# Shaping a nanobody against a putative Se/S carrier protein

The target is a putative Se/S carrier protein-like domain-containing protein from Oscillospiraceae, or possibly one domain of it.

Target sequence: MKKTYIAMTSITYAYKAKTLFERNGIHCDVIRTPKNLGSGCGYSVAVRASSEQALALLDKHNIPHKSSYEI

Starting nanobody (VHH) sequence: QVQLQESGGGLVQPGGSLTLSCAASGYTEGIIVMGWFRQAPGKENEGVAAIERIDGSTTYADSVKGRFTISRDNAKDTVYLRMNSLKPEDTAIYYCASIVFDSDRNGLYKYWGQGTQVTVSS

Co-folded model of the target and the binder:
């Protein structure tokens, strides 16, 4: 089973991505990570799909994202 | 930044067992996945097993399912690979790896350990 982790630019886009994936039958969780320096959190999503499939769907729906890593 | 240190490699007979450890240090609260890769002589690096930090879900290569178990220590940033029913084809350098979300840069980064040798021979 392939799983892809995608760094998101904001909490808003992380949850938009989650909604998009789940509406397409793809399981997606939002991950909050405390900042190493200072306060606040960063956001990524864990997606049960290949990086090719996940990034293509985000790009099609104009959801900005940063780097990704597929397991 | 994250540092990974493997231990527990060695020489073992076919059918034997061995447990590898990987201890993480540094910005460990940013770790989202830890796992094991291996590289046999003359072969490409292949994924062996991985475990998510948040929910503990695991993944395994088909070649090791039922024989290997990845686990973690809830109180520590350490993962283990328990390897049972070892075969000569499991001989490889085993590398710990982690995927870290660097919240200061809003990006994902992969870190590698230095590797530990596992040799299965009669």
């Amino acid at each position: 089973m392939k799983k892809t982790y995608i760094a998101m630019t904001s909490i808003t886009y992380a949850y938009k991505a989650k909604t998009l994936f789940e509406r397409n039958g793809i399981h997606c969780d939002v991950i909050r990570t405390p900042k190493n320096l200072g306060s606040g959190c960063g956001y990524s999503v864990a997606v049960r799909a290949s990086s090719e499939q996940a990034l293509a769907l985000l790009d099609k729906h104009n959801i900005p994202h940063k780097s990704s890593y597929e397991i | 930044q994250v540092q990974l240190q493997e231990s527990g490699g060695g020489l073992v007979q076919p059918g034997g067992s061995l447990t590898l450890s990987c201890a993480a240090s540094g910005y460990t609260e940013g770790i989202i996945v830890m796992g094991w890769f291996r590289q046999a002589p003359g072969k490409e690096n292949e994924g062996v097993a991985a475990i998510e930090r948040i929910d503990g879900s695991t993944t395994y290569a088909d070649s090791v399912k039922g024989r290997f178990t990845i686990s973690r220590d809830n109180a520590k940033d350490t993962v283990y690979l328990r390897m049972n029913s070892l075969k000569p084809e499991d001989t490889a350098i085993y590398y710990c790896a982690s995927i870290v979300f660097d919240s200061d840069r809003n990006g994902l980064y992969k870190y590698w350990g230095q590797g530990t040798q596992v040799t299965v021979s009669s």

The target site spans strands bearing Lys3, Tyr5, Ala7, Gly42 to Ser44 and Lys66 to Ile71, plus a loop from Lys35 to Gly38. Numbering is sequential along each chain rather than by an antibody scheme.

Every structure and outcome here is computed, and none is measured. Each trial makes replacements in the working design, the best binder so far. Initially this is the starting nanobody, which has no reliable placement on the target.

## Trial 1: tyrosine 27 to tryptophan, valine 33 to threonine, glutamate 52 to arginine, serine 103 to aspartate

Problem: What happens to predicted binding when the binder carries these replacements?

Solution: It probably deteriorates. Neither version docks convincingly, so contacts cannot explain why. The starting design stays.

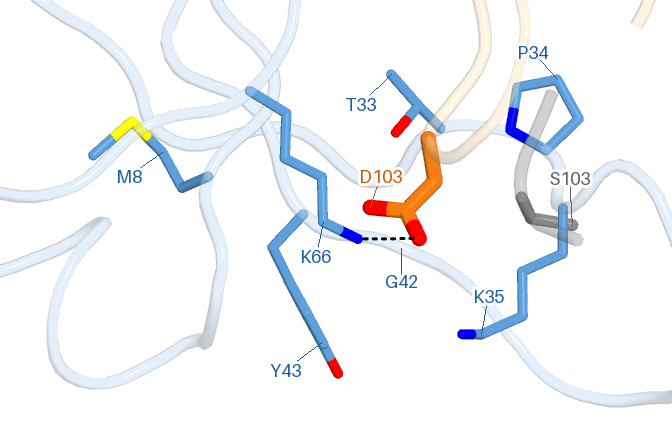
Serine 103 to aspartate near target Thr33 and Lys35, with the old side chain gray, the new one orange and target residues blue. Dashes in these pictures mark polar contacts in a single prediction; the discussion ignores those that don't recur across predictions.

## Trial 2: serine 57 to aspartate, glycine 107 to valine

Problem: Which is predicted to bind more tightly, this variant or the working design?

Solution: The variant, by far. A credible pose emerges, with Asp57 in CDR2 forming salt bridges to target Lys3 and Arg48, and Val107 in CDR3 resting against target Lys66. Complementary charge and added nonpolar surface may both help. Both replacements are carried forward.

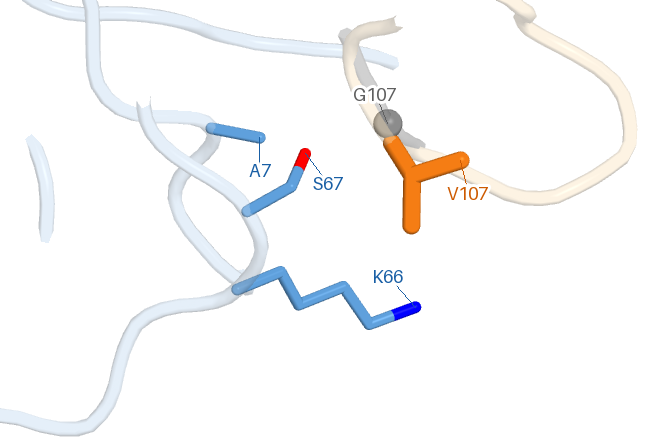
Glycine 107 to valine, with target Ala7, Lys66 and Ser67.

## Trial 3: valine 33 to isoleucine

Problem: Is this replacement likely to harm binding?

Solution: Yes, it is predicted to be harmful. Either side chain in CDR1 lies against target Tyr5 and Ile71, but binder Ala50, Ile54 and Val107 lose their packing, while Ser103 gains contact with target Lys35. The extra carbon may crowd a snug spot and shift the binder. Valine stays.

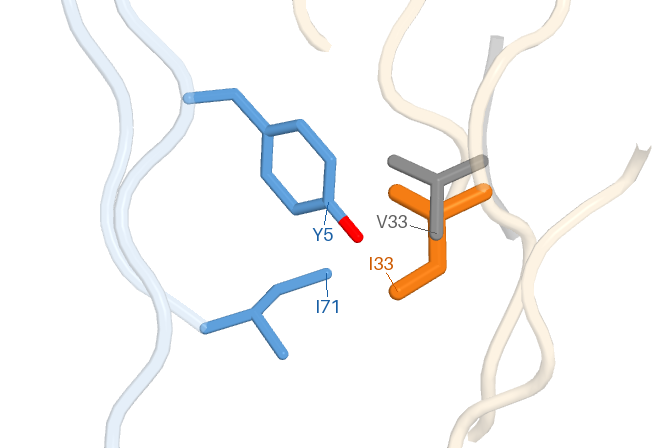
Valine 33 to isoleucine, with target Tyr5 and Ile71.

## Trial 4: isoleucine 32 to leucine, arginine 105 to proline

Problem: Hypothetically, would this pair make binding worse or better?

Solution: Far worse, by prediction, and it is dropped. Binder Ile32 ordinarily meets target Tyr5 and Pro34, and the Arg105 backbone hydrogen-bonds to target Lys66; the variant has no dependable pose. Proline may distort CDR3, though its effect is not isolated.

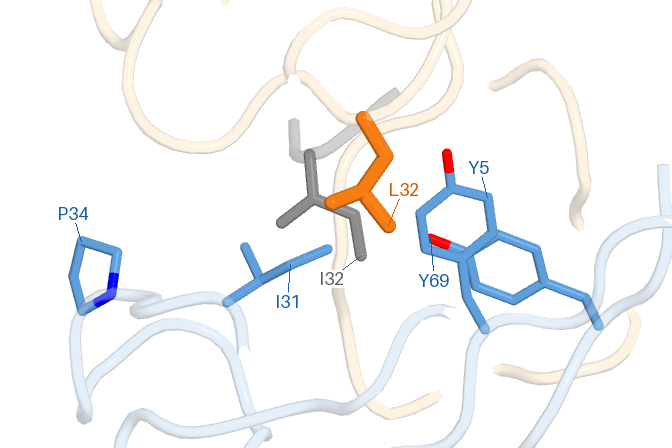
Isoleucine 32 to leucine, with target Tyr5, Ile31 and Pro34.

## Trial 5: isoleucine 32 to leucine, methionine 34 to valine, asparagine 106 to arginine, lysine 110 to threonine

Problem: What happens to predicted binding with these four replacements?

Solution: It probably deteriorates sharply, so none is kept. In the working design, Asn106 leans on target Lys66, while Lys110 contacts target Tyr69 and hydrogen-bonds to the neighbouring Glu70 backbone. The variant cannot be placed reliably, leaving the cause unclear.

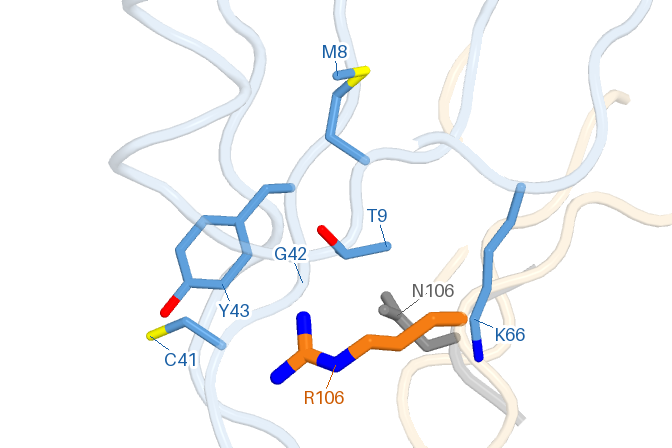
Asparagine 106 to arginine, with target Gly42, Tyr43 and Lys66.

## Trial 6: isoleucine 32 to leucine, glutamate 52 to threonine, serine 103 to alanine, asparagine 106 to glycine

Problem: Compare this variant with the working design: which is expected to bind more tightly?

Solution: The variant, by a wide margin, and all four replacements are adopted. Binder Leu32 keeps target Tyr5 and trades Pro34 for Ile31. Where Ser103 only grazes target Leu37, Ala103 nestles against Thr33 and Lys35. Binder Phe101 also gains target Ala7 and Tyr43.

There are costs: Thr52 gives up a salt bridge to target Lys3 and a hydrogen bond to Tyr5, and Gly106 largely releases target Lys66. Smaller side chains may let the loops seat better, but no single replacement can take the credit.

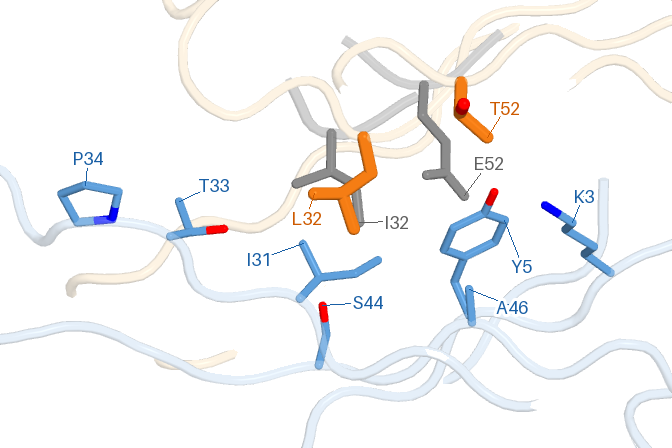
Isoleucine 32 to leucine and glutamate 52 to threonine, with target Lys3, Tyr5 and Ile31.

## Trial 7: tyrosine 27 to threonine, valine 107 to serine, tyrosine 109 to valine, lysine 110 to leucine

Problem: Is this set likely to harm binding?

Solution: Yes, the predicted harm is large, and the set is discarded. Binder Ser107 adds hydrogen bonds to target Ser67, but Leu110 loses the bond to the target's Glu70 backbone, and binder Leu32 comes away from target Tyr5 and Ile31. The new polar contacts apparently cannot compensate.

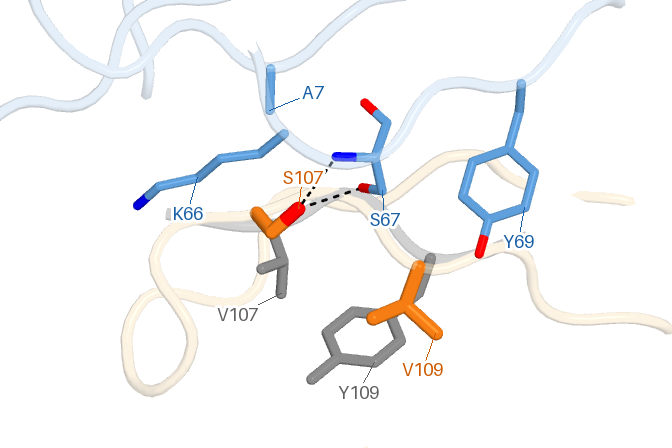
Valine 107 to serine and tyrosine 109 to valine, with target Lys66, Ser67 and Tyr69.

## Trial 8: glutamate 29 to methionine, tyrosine 109 to histidine

Problem: Would this pair make modelled binding worse or better?

Solution: Much worse, so neither is kept. Both positions only skim the target, before and after. The damage may be indirect: binder Leu32 loses target Ile31, and binder Phe101 loses target Ala7 and Tyr43.

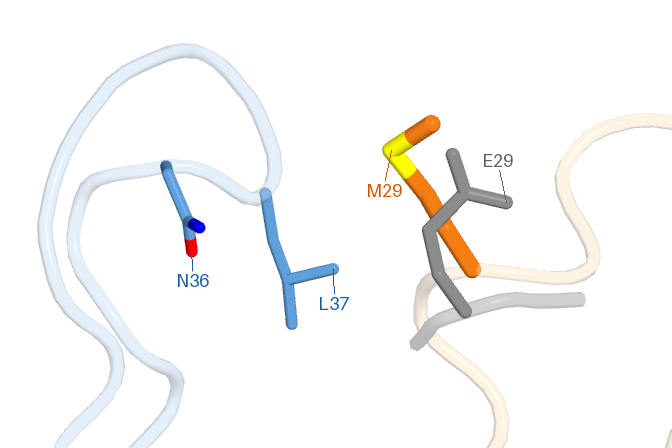
Glutamate 29 to methionine, with target Asn36 and Leu37.

## Trial 9: alanine 50 to methionine

Problem: What happens to predicted binding when the binder carries this replacement?

Solution: It probably improves, and Met50 joins the working design. Its own contact explains little, as it merely brushes target Tyr69 instead of Ile71. Elsewhere, binder Tyr27, Asp104 and Arg105 gain hydrogen bonds to target Pro34, Gly38 and Lys66 respectively, while binder Phe37 and Ile99 lose some packing. The longer side chain may tilt the binder favorably.

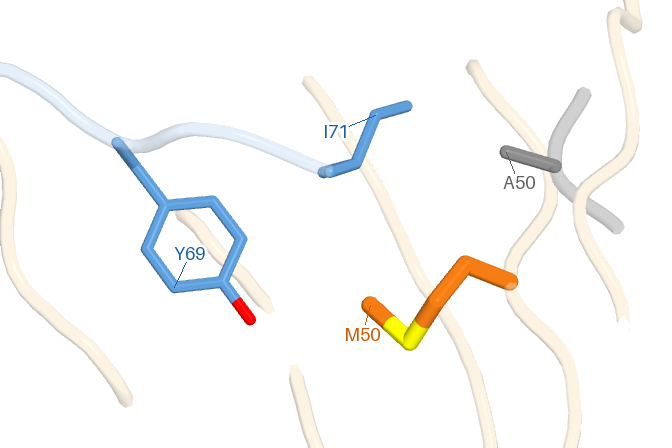
Alanine 50 to methionine, with target Tyr69 and Ile71.

## Trial 10: tyrosine 27 to phenylalanine, glycine 30 to alanine, leucine 32 to proline, phenylalanine 101 to leucine

Problem: Which is predicted to hold the target more tightly, this variant or the working design?

Solution: The working design, by far, and it stays. The variant finds no trustworthy pose. Plausible causes include losing Tyr27's hydrogen bond to the target's Pro34 backbone, constraining CDR1 with proline, and removing the Phe101 ring that covers target Ala7, Thr33 and Gly42 to Ser44.

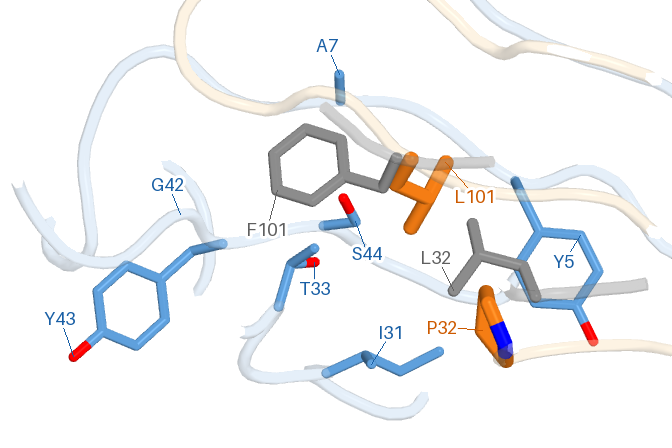
Phenylalanine 101 to leucine and leucine 32 to proline, with target Tyr5, Ala7, Ile31 and Tyr43.

## Trial 11: tyrosine 27 to leucine, glycine 30 to asparagine, aspartate 55 to glycine, aspartate 57 to glutamate

Problem: Are these replacements likely to harm binding?

Solution: Yes, severely in the prediction, and they are rejected. Binder Leu27 loses tyrosine's hold on target Pro34 to Asn36, and Gly55 forfeits a salt bridge to target Lys3. Either loss could matter. Binder Glu57 retains its salt bridges but approaches the like-charged target Asp29.

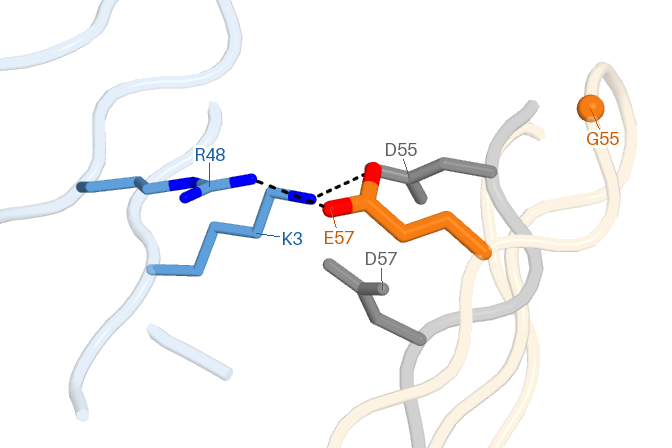
Aspartate 57 to glutamate and aspartate 55 to glycine, with target Lys3 and Arg48.

## Trial 12: threonine 52 to isoleucine, isoleucine 99 to phenylalanine, alanine 103 to tryptophan, valine 107 to phenylalanine

Problem: Hypothetically, would these replacements make binding worse or better?

Solution: Far worse, as computed, so none is retained. The binder adopts a different pose: position 103 leaves target Thr33 and Lys35 for the area around Lys3, Tyr5 and Arg48, and position 99 moves from target Tyr69 to Pro34. The added bulk probably does not fit the earlier arrangement.

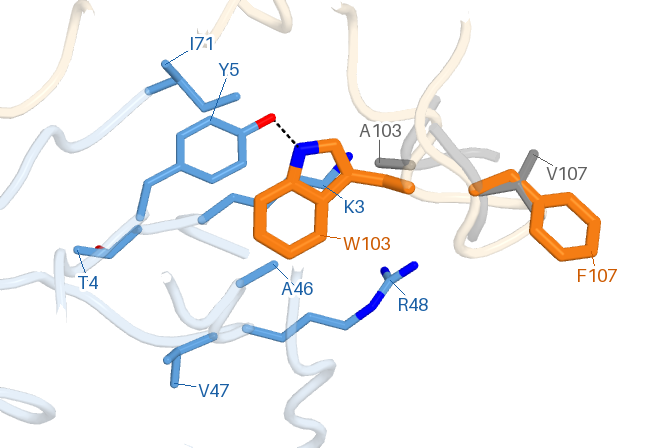
Alanine 103 to tryptophan and valine 107 to phenylalanine, with the old binder laid onto the new pose near target Lys3, Tyr5 and Arg48.

## Trial 13: lysine 110 to glutamate

Problem: What happens to predicted binding with this charge reversal?

Solution: It probably deteriorates greatly, and lysine stays. Binder Glu110 still contacts target Tyr69 and even hydrogen-bonds to it, while binder Asp104 loses its bond to the target's Gly38 backbone. These changes hardly explain so large a drop; repulsion from target Glu70 is one possibility.

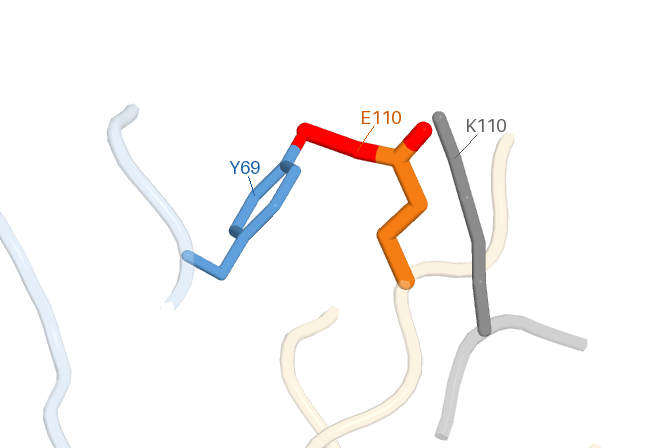
Lysine 110 to glutamate, with target Tyr69.

## Trial 14: threonine 52 to glutamate, alanine 103 to serine

Problem: Is this variant or the working design expected to bind more tightly?

Solution: The working design, by a long way, so it stands. Restoring these two original residues leaves no convincing pose. Binder Thr52 scarcely reaches the target, whereas Ala103 fits against target Thr33 and Lys35. At least one seems important, perhaps because alanine packs well or glutamate is hard to accommodate.

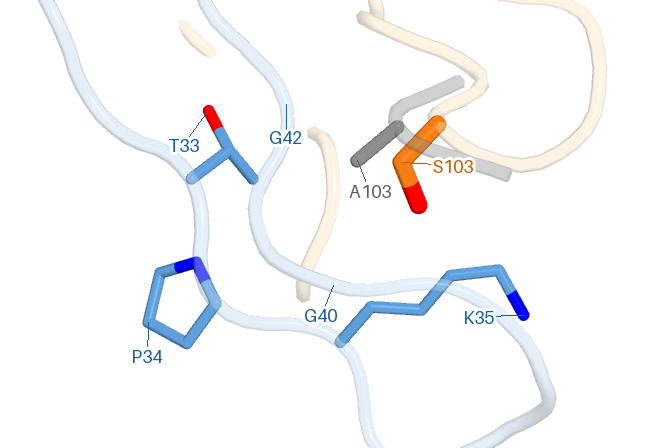
Alanine 103 to serine, with target Thr33, Pro34 and Lys35.

## Trial 15: isoleucine 99 to valine, phenylalanine 101 to tryptophan, aspartate 104 to asparagine, valine 107 to alanine

Problem: Are these CDR3 replacements likely to harm binding?

Solution: Yes, predicted binding suffers heavily, and they are dropped. The variant lacks a reliable placement. In the working design, Asp104 hydrogen-bonds to the backbone of target Asn36, Leu37 and Gly38. Asparagine may accept those bonds less well, or tryptophan may overfill Phe101's space.

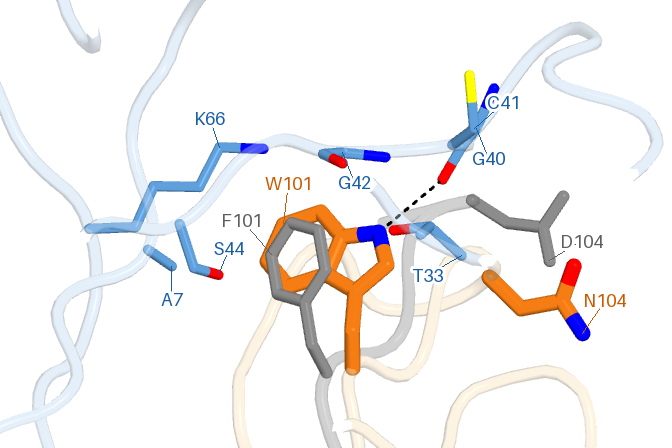
Phenylalanine 101 to tryptophan and aspartate 104 to asparagine, with target Ala7, Thr33, Gly42 and Ser44.

## Trial 16: aspartate 57 to glutamate

Problem: Would this replacement alone make modelled binding worse or better?

Solution: Neither; it stays about level, and aspartate remains. Both acids bridge target Lys3 and Arg48, suggesting that charge matters more than length here. The loss in trial 11 therefore probably involves its other replacements.

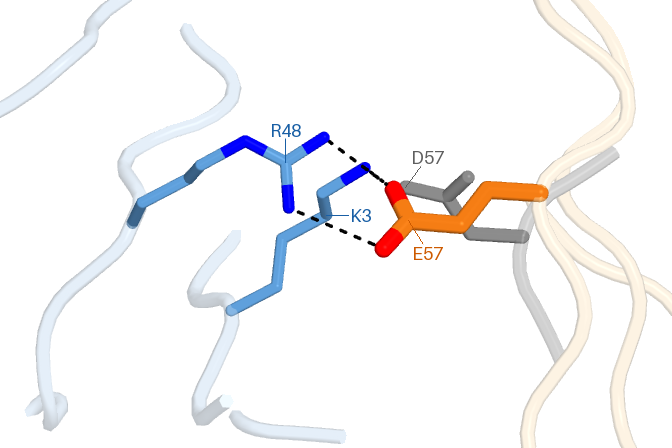
Aspartate 57 to glutamate, with target Lys3 and Arg48.

## What this target wants from a binder

The best design overall comes from trial 9. It carries Leu32, Met50, Thr52, Asp57, Ala103, Gly106 and Val107, has a confidently modelled interface, and is predicted to bind far better than the start.

Final sequence: QVQLQESGGGLVQPGGSLTLSCAASGYTEGILVMGWFRQAPGKENEGVAMITRIDGDTTYADSVKGRFTISRDNAKDTVYLRMNSLKPEDTAIYYCASIVFDADRGVLYKYWGQGTQVTVSS

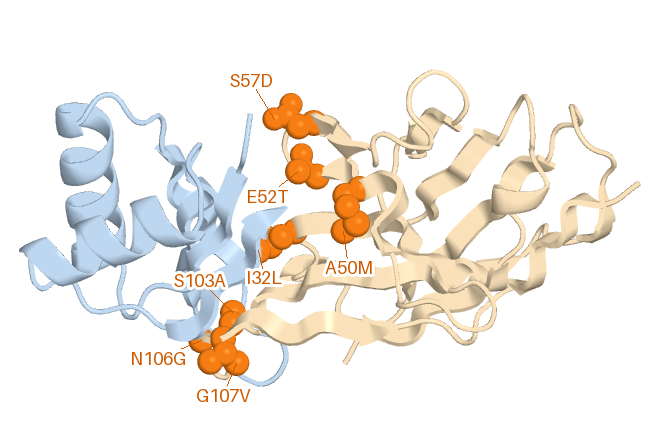
The whole final complex, with the target pale blue, the binder pale orange and side chains that differ from the start as orange spheres.

The predictions favor nonpolar cover for the target's strands: binder Leu32, Val33 and Leu108 around target Tyr5, binder Phe101 over target Ala7 and Gly42 to Ser44, and binder Ile99 and Lys110 against target Tyr69.

Around that core, they favor acids at binder positions 55 and 57 facing target Lys3, with either aspartate or glutamate at 57 also reaching target Arg48. Along target Thr33 to Gly38, they favor the binder's small Ala103 and backbone-directed hydrogen bonds from its Tyr27 and Asp104. Binder Met50 appears to help indirectly.

They disfavor isoleucine at binder position 33, glutamate at 110, and Glu52 restored together with Ser103. Loop prolines and bulkier aromatics in CDR3 also look risky, although that evidence comes only from combined replacements.